The target is a PH domain-containing protein from Micromonosporaceae, possibly just one domain of it: MDEAESLAAWLQALTFADLTTDQAQAQVIDAVVAWGRHEGWRVYRRAPSVVPLPPPLTGNSVVDVGIARDGQPIVVEVDRLDRQRTVDKLLAEAAAGRIAIWVRWGAGPFVPPPLPVHLVTRAASRSRGTWHTDAELPAPRHSETPIDAADPEELPWS

The starting binder is an 88-residue minibinder: MEEEKEEKKKRKAYLYELKRVLEDFLLDFMEKLEKLLKQGKMSEKGVKEAEKEFVKLYLKMNKALNKELKKVKFDDDDDEDWEEDQEQ

Co-folded model of the target and the binder:
Amino acid sequence: MDEAESLAAWLQALTFADLTTDQAQAQVIDAVVAWGRHEGWRVYRRAPSVVPLPPPLTGNSVVDVGIARDGQPIVVEVDRLDRQRTVDKLLAEAAAGRIAIWVRWGAGPFVPPPLPVHLVTRAASRSRGTWHTDAELPAPRHSETPIDAADPEELPWS
Amino acid sequence: MEEEKEEKKKRKAYLYELKRVLEDFLLDFMEKLEKLLKQGKMSEKGVKEAEKEFVKLYLKMNKALNKELKKVKFDDDDDEDWEEDQEQ
Repeated sequence: MDEAESLAAWLQALTFADLTTDQAQAQVIDAVVAWGRHEGWRVYRRAPSVVPLPPPLTGNSVVDVGIARDGQPIVVEVDRLDRQRTVDKLLAEAAAGRIAIWVRWGAGPFVPPPLPVHLVTRAASRSRGTWHTDAELPAPRHSETPIDAADPEELPWS
Repeated sequence: MEEEKEEKKKRKAYLYELKRVLEDFLLDFMEKLEKLLKQGKMSEKGVKEAEKEFVKLYLKMNKALNKELKKVKFDDDDDEDWEEDQEQ
């Protein structure tokens, strides 16, 4: 979709270094907001979602970024972690007639969501506890921290 | 002045992220309670009481975060009426 491709190109220009996870998350959201404003659209942070909050709460969940324009509205969620609840929310938004974009950032892997949710990624790597975009090629291999004399007892991985 | 505006923008972004984390925690907690209920490991009355108390705490914490957000908002940062804009 042209909008998702446009955002993808925009986010490839985003760079950061020495950020905590929370700082990097905020920078990616800020970049999405800046993208929407650069396109000339009205941009809202924490826009209401069509997905209700569960009882006894009243009201609806929110998406990280909502964009109002003359065409189809756009909603964007920004996540490092893979949460099915976010995919479900974005599917509901798409069913309500919005362009739903899932922005994933970090080391991956970035498993594509079902259509019509669009995936946009921004690769970053973690080194010495902080996140960087300009590291060497993001590790295509998984184990960055080998499991040695660590304590593997109670919770075997896999 | 420029630096102060930049620091307020950073604090605003962190407060929004904290609100997002709070909502995710609420939803994760409620999903776990429902799982315990379905497994018979927690009574319906116990689940309802836990949800009620956690919702109260969530609302208080969300209100406190909104108060903090007011301290760092710019005039042009107020949320617009998202729903009205969608009807146009």

All structures and binding effects here are a model's predictions; nothing was measured.

The binder's first helix lies along a charged stretch of the target that includes Arg46, Asp64, Asp79, Arg83 and Arg85. Its first and second helices together meet a nonpolar target loop running from Leu53 to Leu57, and its short third helix rests on the target's strands around Tyr44. Every change below is made in the binder, and each mutant is compared with its parent, the best design up to that point.

The first mutant has arginine in place of Lys12, glutamine in place of Tyr14, histidine in place of Arg20 and alanine in place of Asp81. Of these, only Arg20 is firmly engaged, forming salt bridges from the first helix to target Asp64 and Asp79 and a hydrogen bond to the backbone of Val78. The mutant is predicted to bind more weakly, and the parent stays. Ala81 packs against target Tyr44, but His20 keeps only a hydrogen bond to Asp64. Histidine, shorter and mostly uncharged, probably cannot serve both aspartates, though the other changes may contribute.

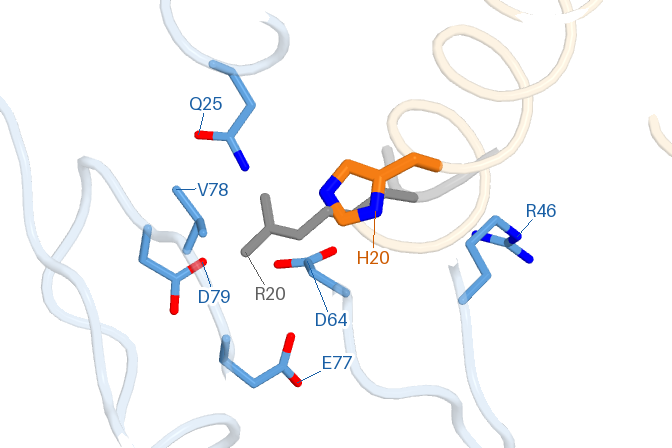
Histidine in place of Arg20 near target Asp64, Val78 and Asp79, with the old side chain gray, the new one orange and target residues blue. Only one of the repeated predictions is pictured each time, with dashes for its possible hydrogen bonds; a bond that most other predictions lack is treated as absent in the text.

Next, arginine in place of Lys12 is tried alone, at a first-helix position with no stable target contact. The calculation favors it, and it becomes the parent. Arg12 sits near target Arg45, a like charge, which does not explain the gain. Elsewhere, binder Glu23 trades its salt bridge to target Arg46 for packing against Leu53 and Ser61, so the benefit may be indirect.

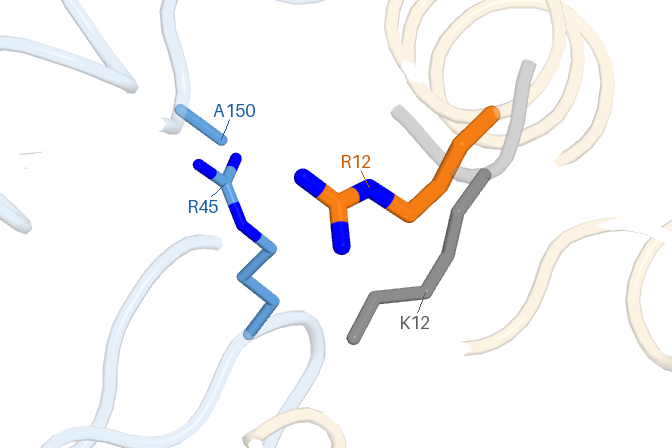
Arginine in place of Lys12, with target Arg45 and Ala150.

Tyrosine in place of Lys9 is then paired with asparagine in place of Asp78. Lys9 has no lasting contact, while Asp78, in a loop, pairs with target Arg42 and packs against Tyr44. Predicted binding is essentially unchanged, and neither is kept. Tyr9 finds no partner, and Asn78 retains the packing without the salt bridge, suggesting that this charge pair is dispensable.

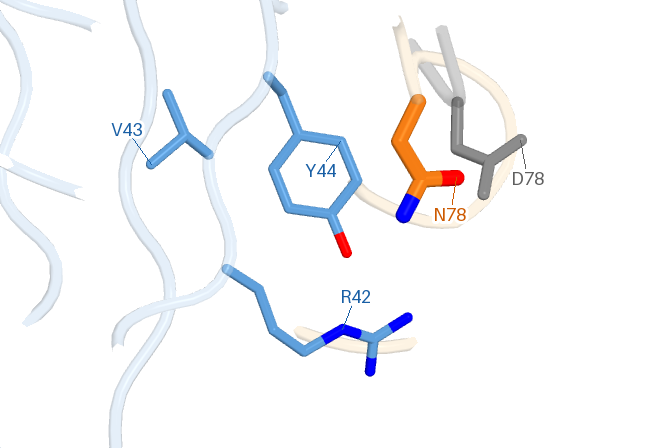
Asparagine in place of Asp78, beside target Arg42 and Tyr44.

Tryptophan in place of Arg20 replaces the side chain that links target Asp64, Asp79 and the Val78 backbone. The result is a large predicted loss, and the change is dropped. The model cannot place this binder reliably, so there are no new contacts to read. Together with the histidine mutant, this suggests that the acidic pocket needs arginine's reach and positive charge.

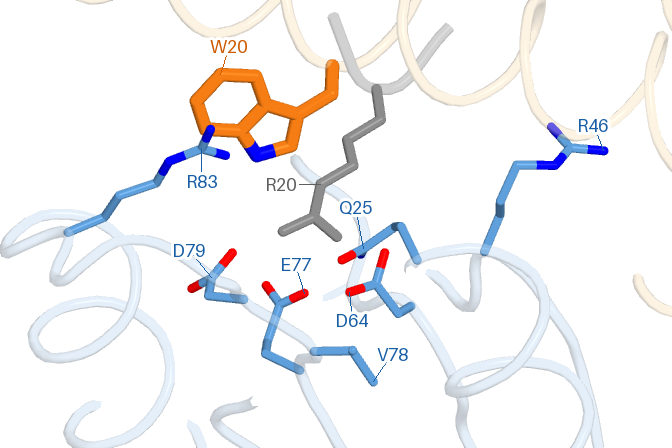
Tryptophan in place of Arg20, with target Asp64, Val78 and Asp79.

Another mutant carries glycine in place of Lys19 and phenylalanine in place of Asp85. Lys19 lies against the like-charged target Arg46. Asp85, on the third helix, forms a salt bridge with target Arg42, hydrogen-bonds to Tyr44 and touches Ala68. The pair is predicted to boost binding, and both are carried forward. The binder shifts, and Phe85 settles among target Tyr44, Ala47, Gly66, Ile67, Ala68, Val75 and Arg98, while Gly19 only grazes Arg46. Covering a largely nonpolar patch and relieving a repulsion are both plausible reasons, and this mutant cannot separate them.

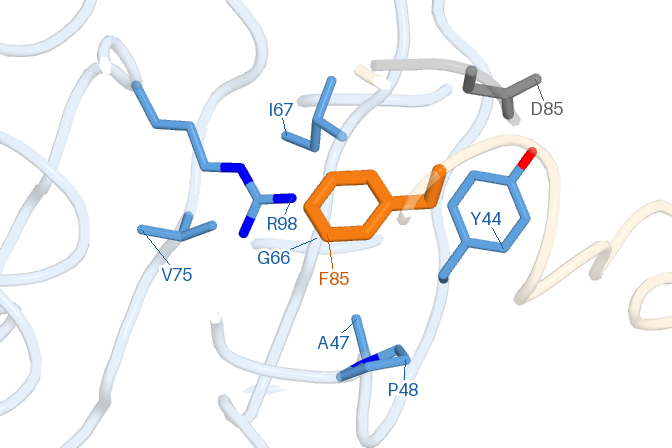
Phenylalanine in place of Asp85 among target Tyr44, Ala47, Ile67 and Val75, with the old binder overlaid on the new pose.

Proline in place of Glu17 comes with methionine in place of Glu84. Glu17 rests against target Asp22, another acid, and Glu84 pairs with target Arg42. The computed effect is neutral, so the parent stands. Pro17 still touches Asp22, while Met84 has no stable contact. Removing a repulsion may offset losing a salt bridge, or neither may matter much.

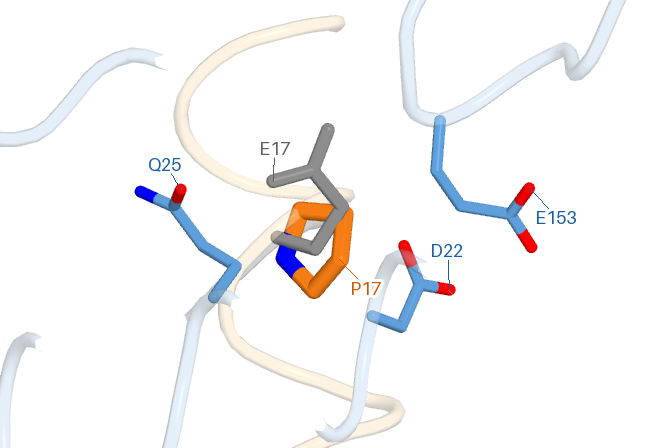
Proline in place of Glu17, near target Asp22 and Gln25.

Four changes follow together: tyrosine in place of Glu23, tryptophan in place of Asp28, tyrosine in place of Asp81 and methionine in place of Gln88. On the first helix, Glu23 packs against target Leu53, hydrogen-bonds to Ser61 and pairs with Lys89, while Asp28 pairs with Arg85. Asp81 grazes target Tyr44, and Gln88 touches Ala68 and Pro73. The calculation strongly disfavors the set, which is discarded. No trustworthy pose emerges. Swapping two acids that face positive charges for bulky rings is a likely cause, but no single change can be blamed.

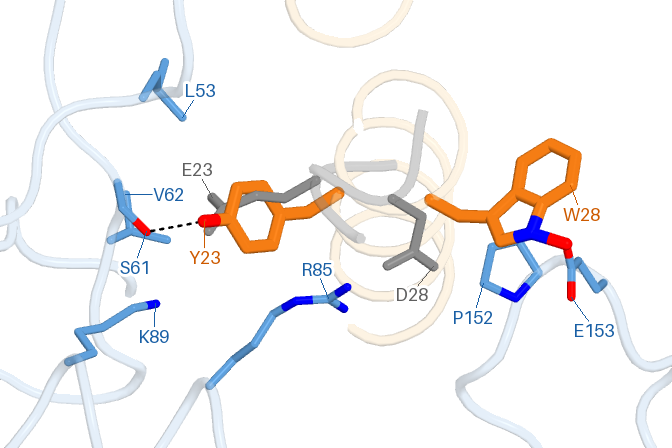
Tyrosine in place of Glu23 and tryptophan in place of Asp28, with target Leu53, Ser61, Arg85 and Lys89.

On the second helix, arginine in place of Tyr58 alters a residue that packs against target Leu53 and Leu57. This is computed to be unfavorable and is not kept. Arg58 still touches Leu57 and hydrogen-bonds to the backbone of target Thr58, but it leaves Leu53, and binder Leu26 and Leu59 lose their hold on Leu57. The aromatic ring seems to organize a nonpolar cluster that a flexible, charged side chain does not.

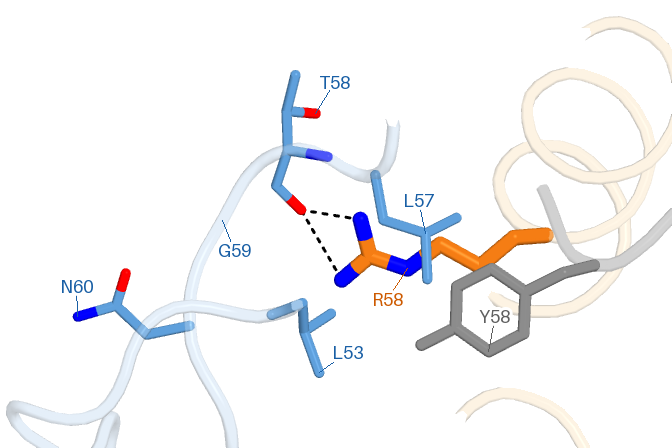
Arginine in place of Tyr58, with target Leu53, Leu57 and Thr58.

Next door, asparagine in place of Leu59 changes another residue that packs against target Leu57. Predicted binding holds level, and the parent is retained. Asn59 hardly reaches Leu57, so this contact appears to matter less than those of Tyr58.

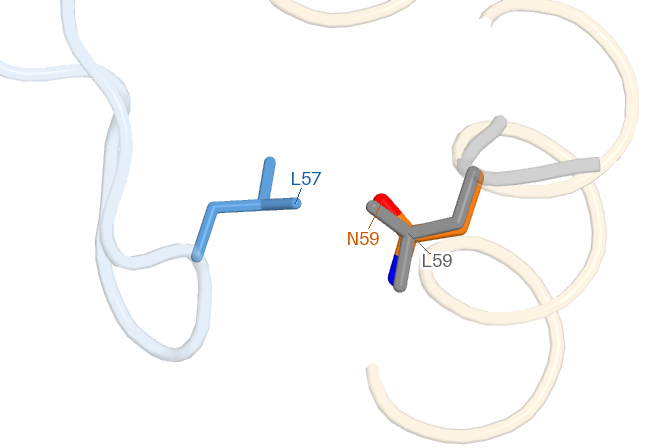
Asparagine in place of Leu59, beside target Leu57.

Alanine in place of Val55 is combined with aspartate in place of Glu80. Val55, on the second helix, touches target Pro56 and Leu57, and Glu80, in a loop, lies on Tyr44. This mutant is predicted to bind more tightly and becomes the parent. Ala55 keeps both contacts, while Asp80 has no stable partner. Binder Leu26 now reaches target Pro54, and binder Asp81 engages Arg42 and Tyr44. The shorter side chains may let their neighbors settle closer, though their separate shares are unknown.

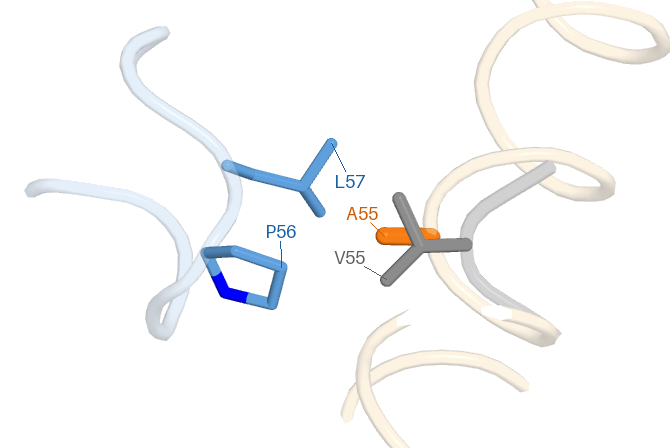
Alanine in place of Val55, against target Pro56 and Leu57.

Glutamate in place of Lys48 and glutamate in place of Asp79 come next. Lys48 has no stable contact, and Asp79 only brushes target Tyr44. The calculation shows no real difference, and neither is adopted. Both new residues remain as peripheral as the old ones, which probably explains the indifference.

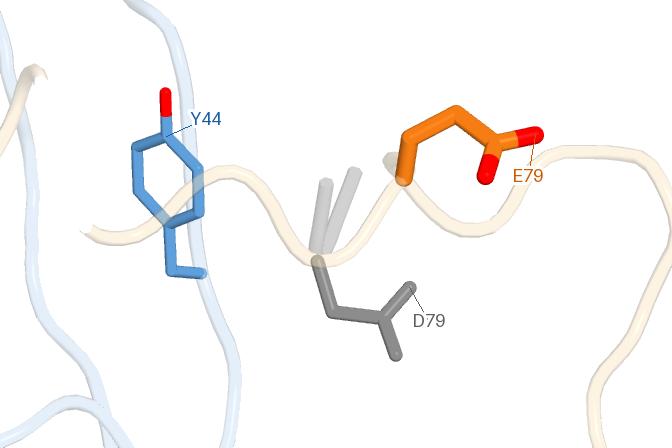
Glutamate in place of Asp79, near target Tyr44.

Valine in place of Ala13 accompanies tryptophan in place of Glu23. Ala13 lightly touches target Asp22, Gln23 and Ala26, and Glu23 engages Leu53, Ser61 and Lys89. The pair is predicted to diminish binding sharply and is set aside. Val13 packs more fully against its three neighbors. Trp23 covers Leu53 and Ser61 but gives up the hydrogen bond and salt bridge, and binder Asp24 loses its bridge to target Arg85. Extra packing apparently does not repay the lost polar contacts.

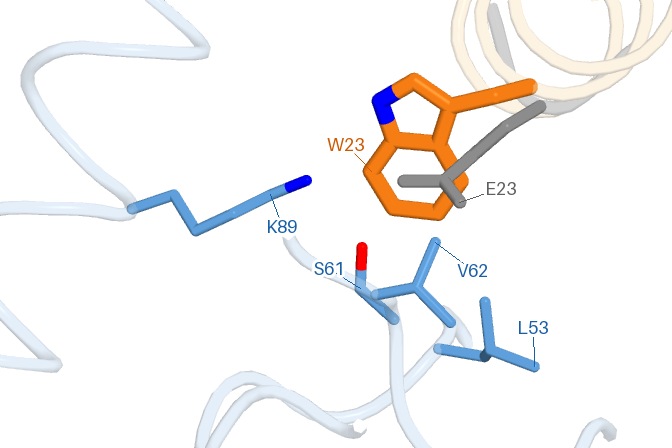
Tryptophan in place of Glu23, with target Leu53, Ser61 and Lys89.

Valine in place of Glu23 alters the same contacts, this time alongside arginine in place of Leu69, a second-helix residue resting on target Arg46. A predicted loss follows, and the parent stays. Val23 makes no stable contact, and Arg69 brings a positive charge up against Arg46. Either could be responsible.

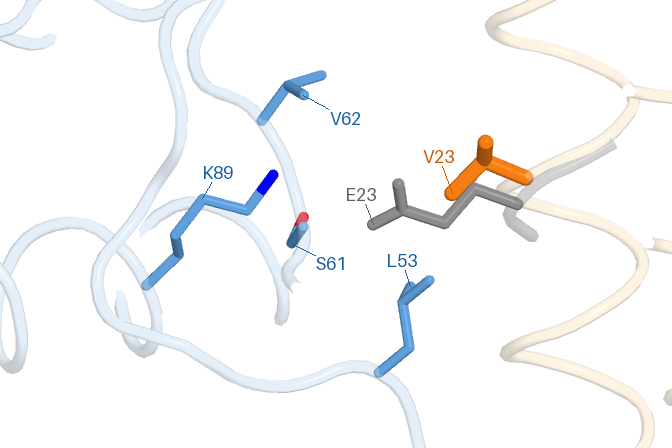
Valine in place of Glu23, with target Leu53, Ser61 and Lys89.

Glutamine in place of Glu23 is then tried with phenylalanine in place of Glu31. The two first-helix acids pair with target Lys89 and Arg85, respectively. The mutant is computed to be highly unfavorable and is dropped. Gln23 preserves the hydrogen bond to Ser61 but not the salt bridge, and Phe31 finds no partner. Every replacement of Glu23 has removed its charge and fared worse, which points to the Lys89 pairing, although each came with other changes.

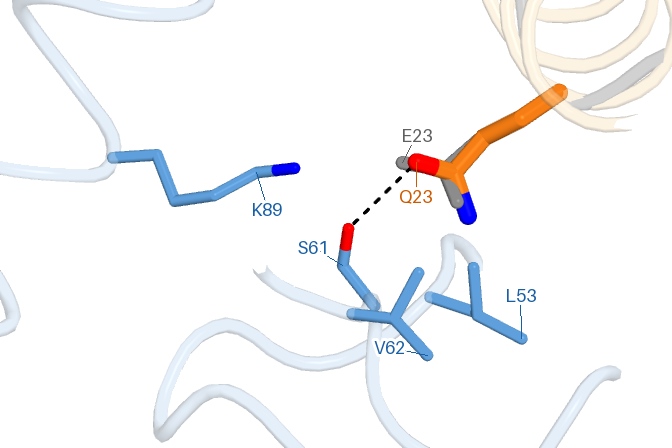
Glutamine in place of Glu23, with target Leu53, Ser61 and Lys89.

Valine in place of Asp24 replaces a first-helix residue that bridges target Arg83 and Arg85. The calculation disfavors it, so Asp24 remains. Val24 scarcely touches either arginine, and since this is the only change, the lost salt bridges are the likely cause.

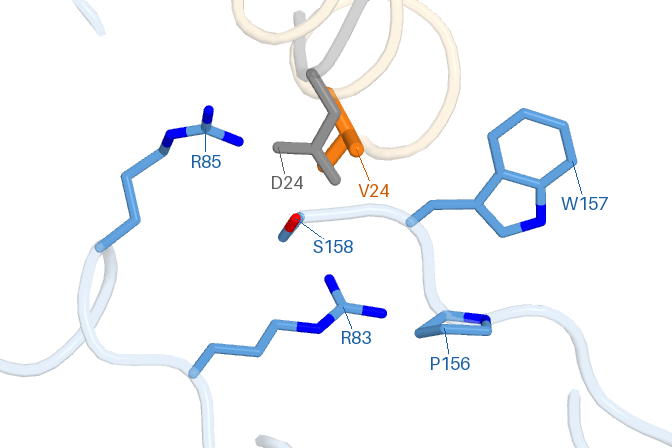
Valine in place of Asp24, with target Arg83 and Arg85.

A further mutant has isoleucine in place of Val21, lysine in place of Glu51, proline in place of Trp82 and phenylalanine in place of Gln88. Val21 has no stable contact, and Glu51 grazes target Pro55 and Pro56. Trp82, on the third helix, packs against target Tyr44, Ala47, Pro48 and Gly66, while Gln88 touches Pro73. The set brings a predicted gain, and all four are kept. Ile21 and Lys51 stay peripheral, and Pro82 only skims the surface. Phe88 packs against target Ala68 and Pro73, while binder Asp80 gains a salt bridge to Arg42 and binder Glu84 packs against Tyr44. With Phe85 already on this patch, the tryptophan may be unnecessary, but no one change can take the credit.

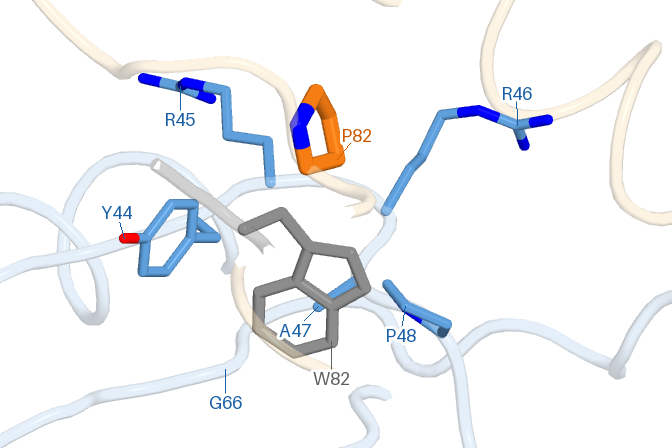
Proline in place of Trp82, near target Tyr44, Ala47, Pro48 and Gly66.

That mutant is the best design overall and is predicted to bind far more tightly than the start. It carries Arg12, Gly19, Ile21, Lys51, Ala55, Asp80, Pro82, Phe85 and Phe88: MEEEKEEKKKRRAYLYELGRILEDFLLDFMEKLEKLLKQGKMSEKGVKEAKKEFAKLYLKMNKALNKELKKVKFDDDDDDDPEEFQEF

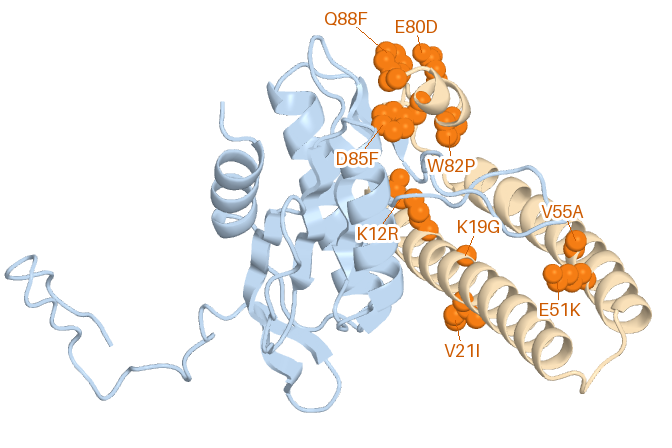
The whole final complex, with the target pale blue, the binder pale orange and side chains that differ from the start as orange spheres.

The predictions favor a binder whose first helix matches the target's charges. Arginine at position 20 serves target Asp64 and Asp79, glutamate at 23 serves Ser61 and Lys89, and aspartate at 24 bridges Arg83 and Arg85. Acids at 28 and 31 also meet Arg85, though neither was tested alone. Arginine is favored at 12, where it pairs with target Asp30 in the final model.

Two nonpolar patches complete the interface. The target loop from Leu53 to Leu57 is best met by tyrosine at binder position 58, supported by Leu26, Leu27 and Met30, with alanine sufficient at 55. The surface around target Tyr44, Ile67, Pro73 and Val75 takes phenylalanines at 85 and 88 in the best design, with nearby binder acids facing Arg42. The calculations argue against trading the first helix's salt bridges for neutral or bulky side chains, against arginine at 58 and, more tentatively, against positive charge beside target Arg46.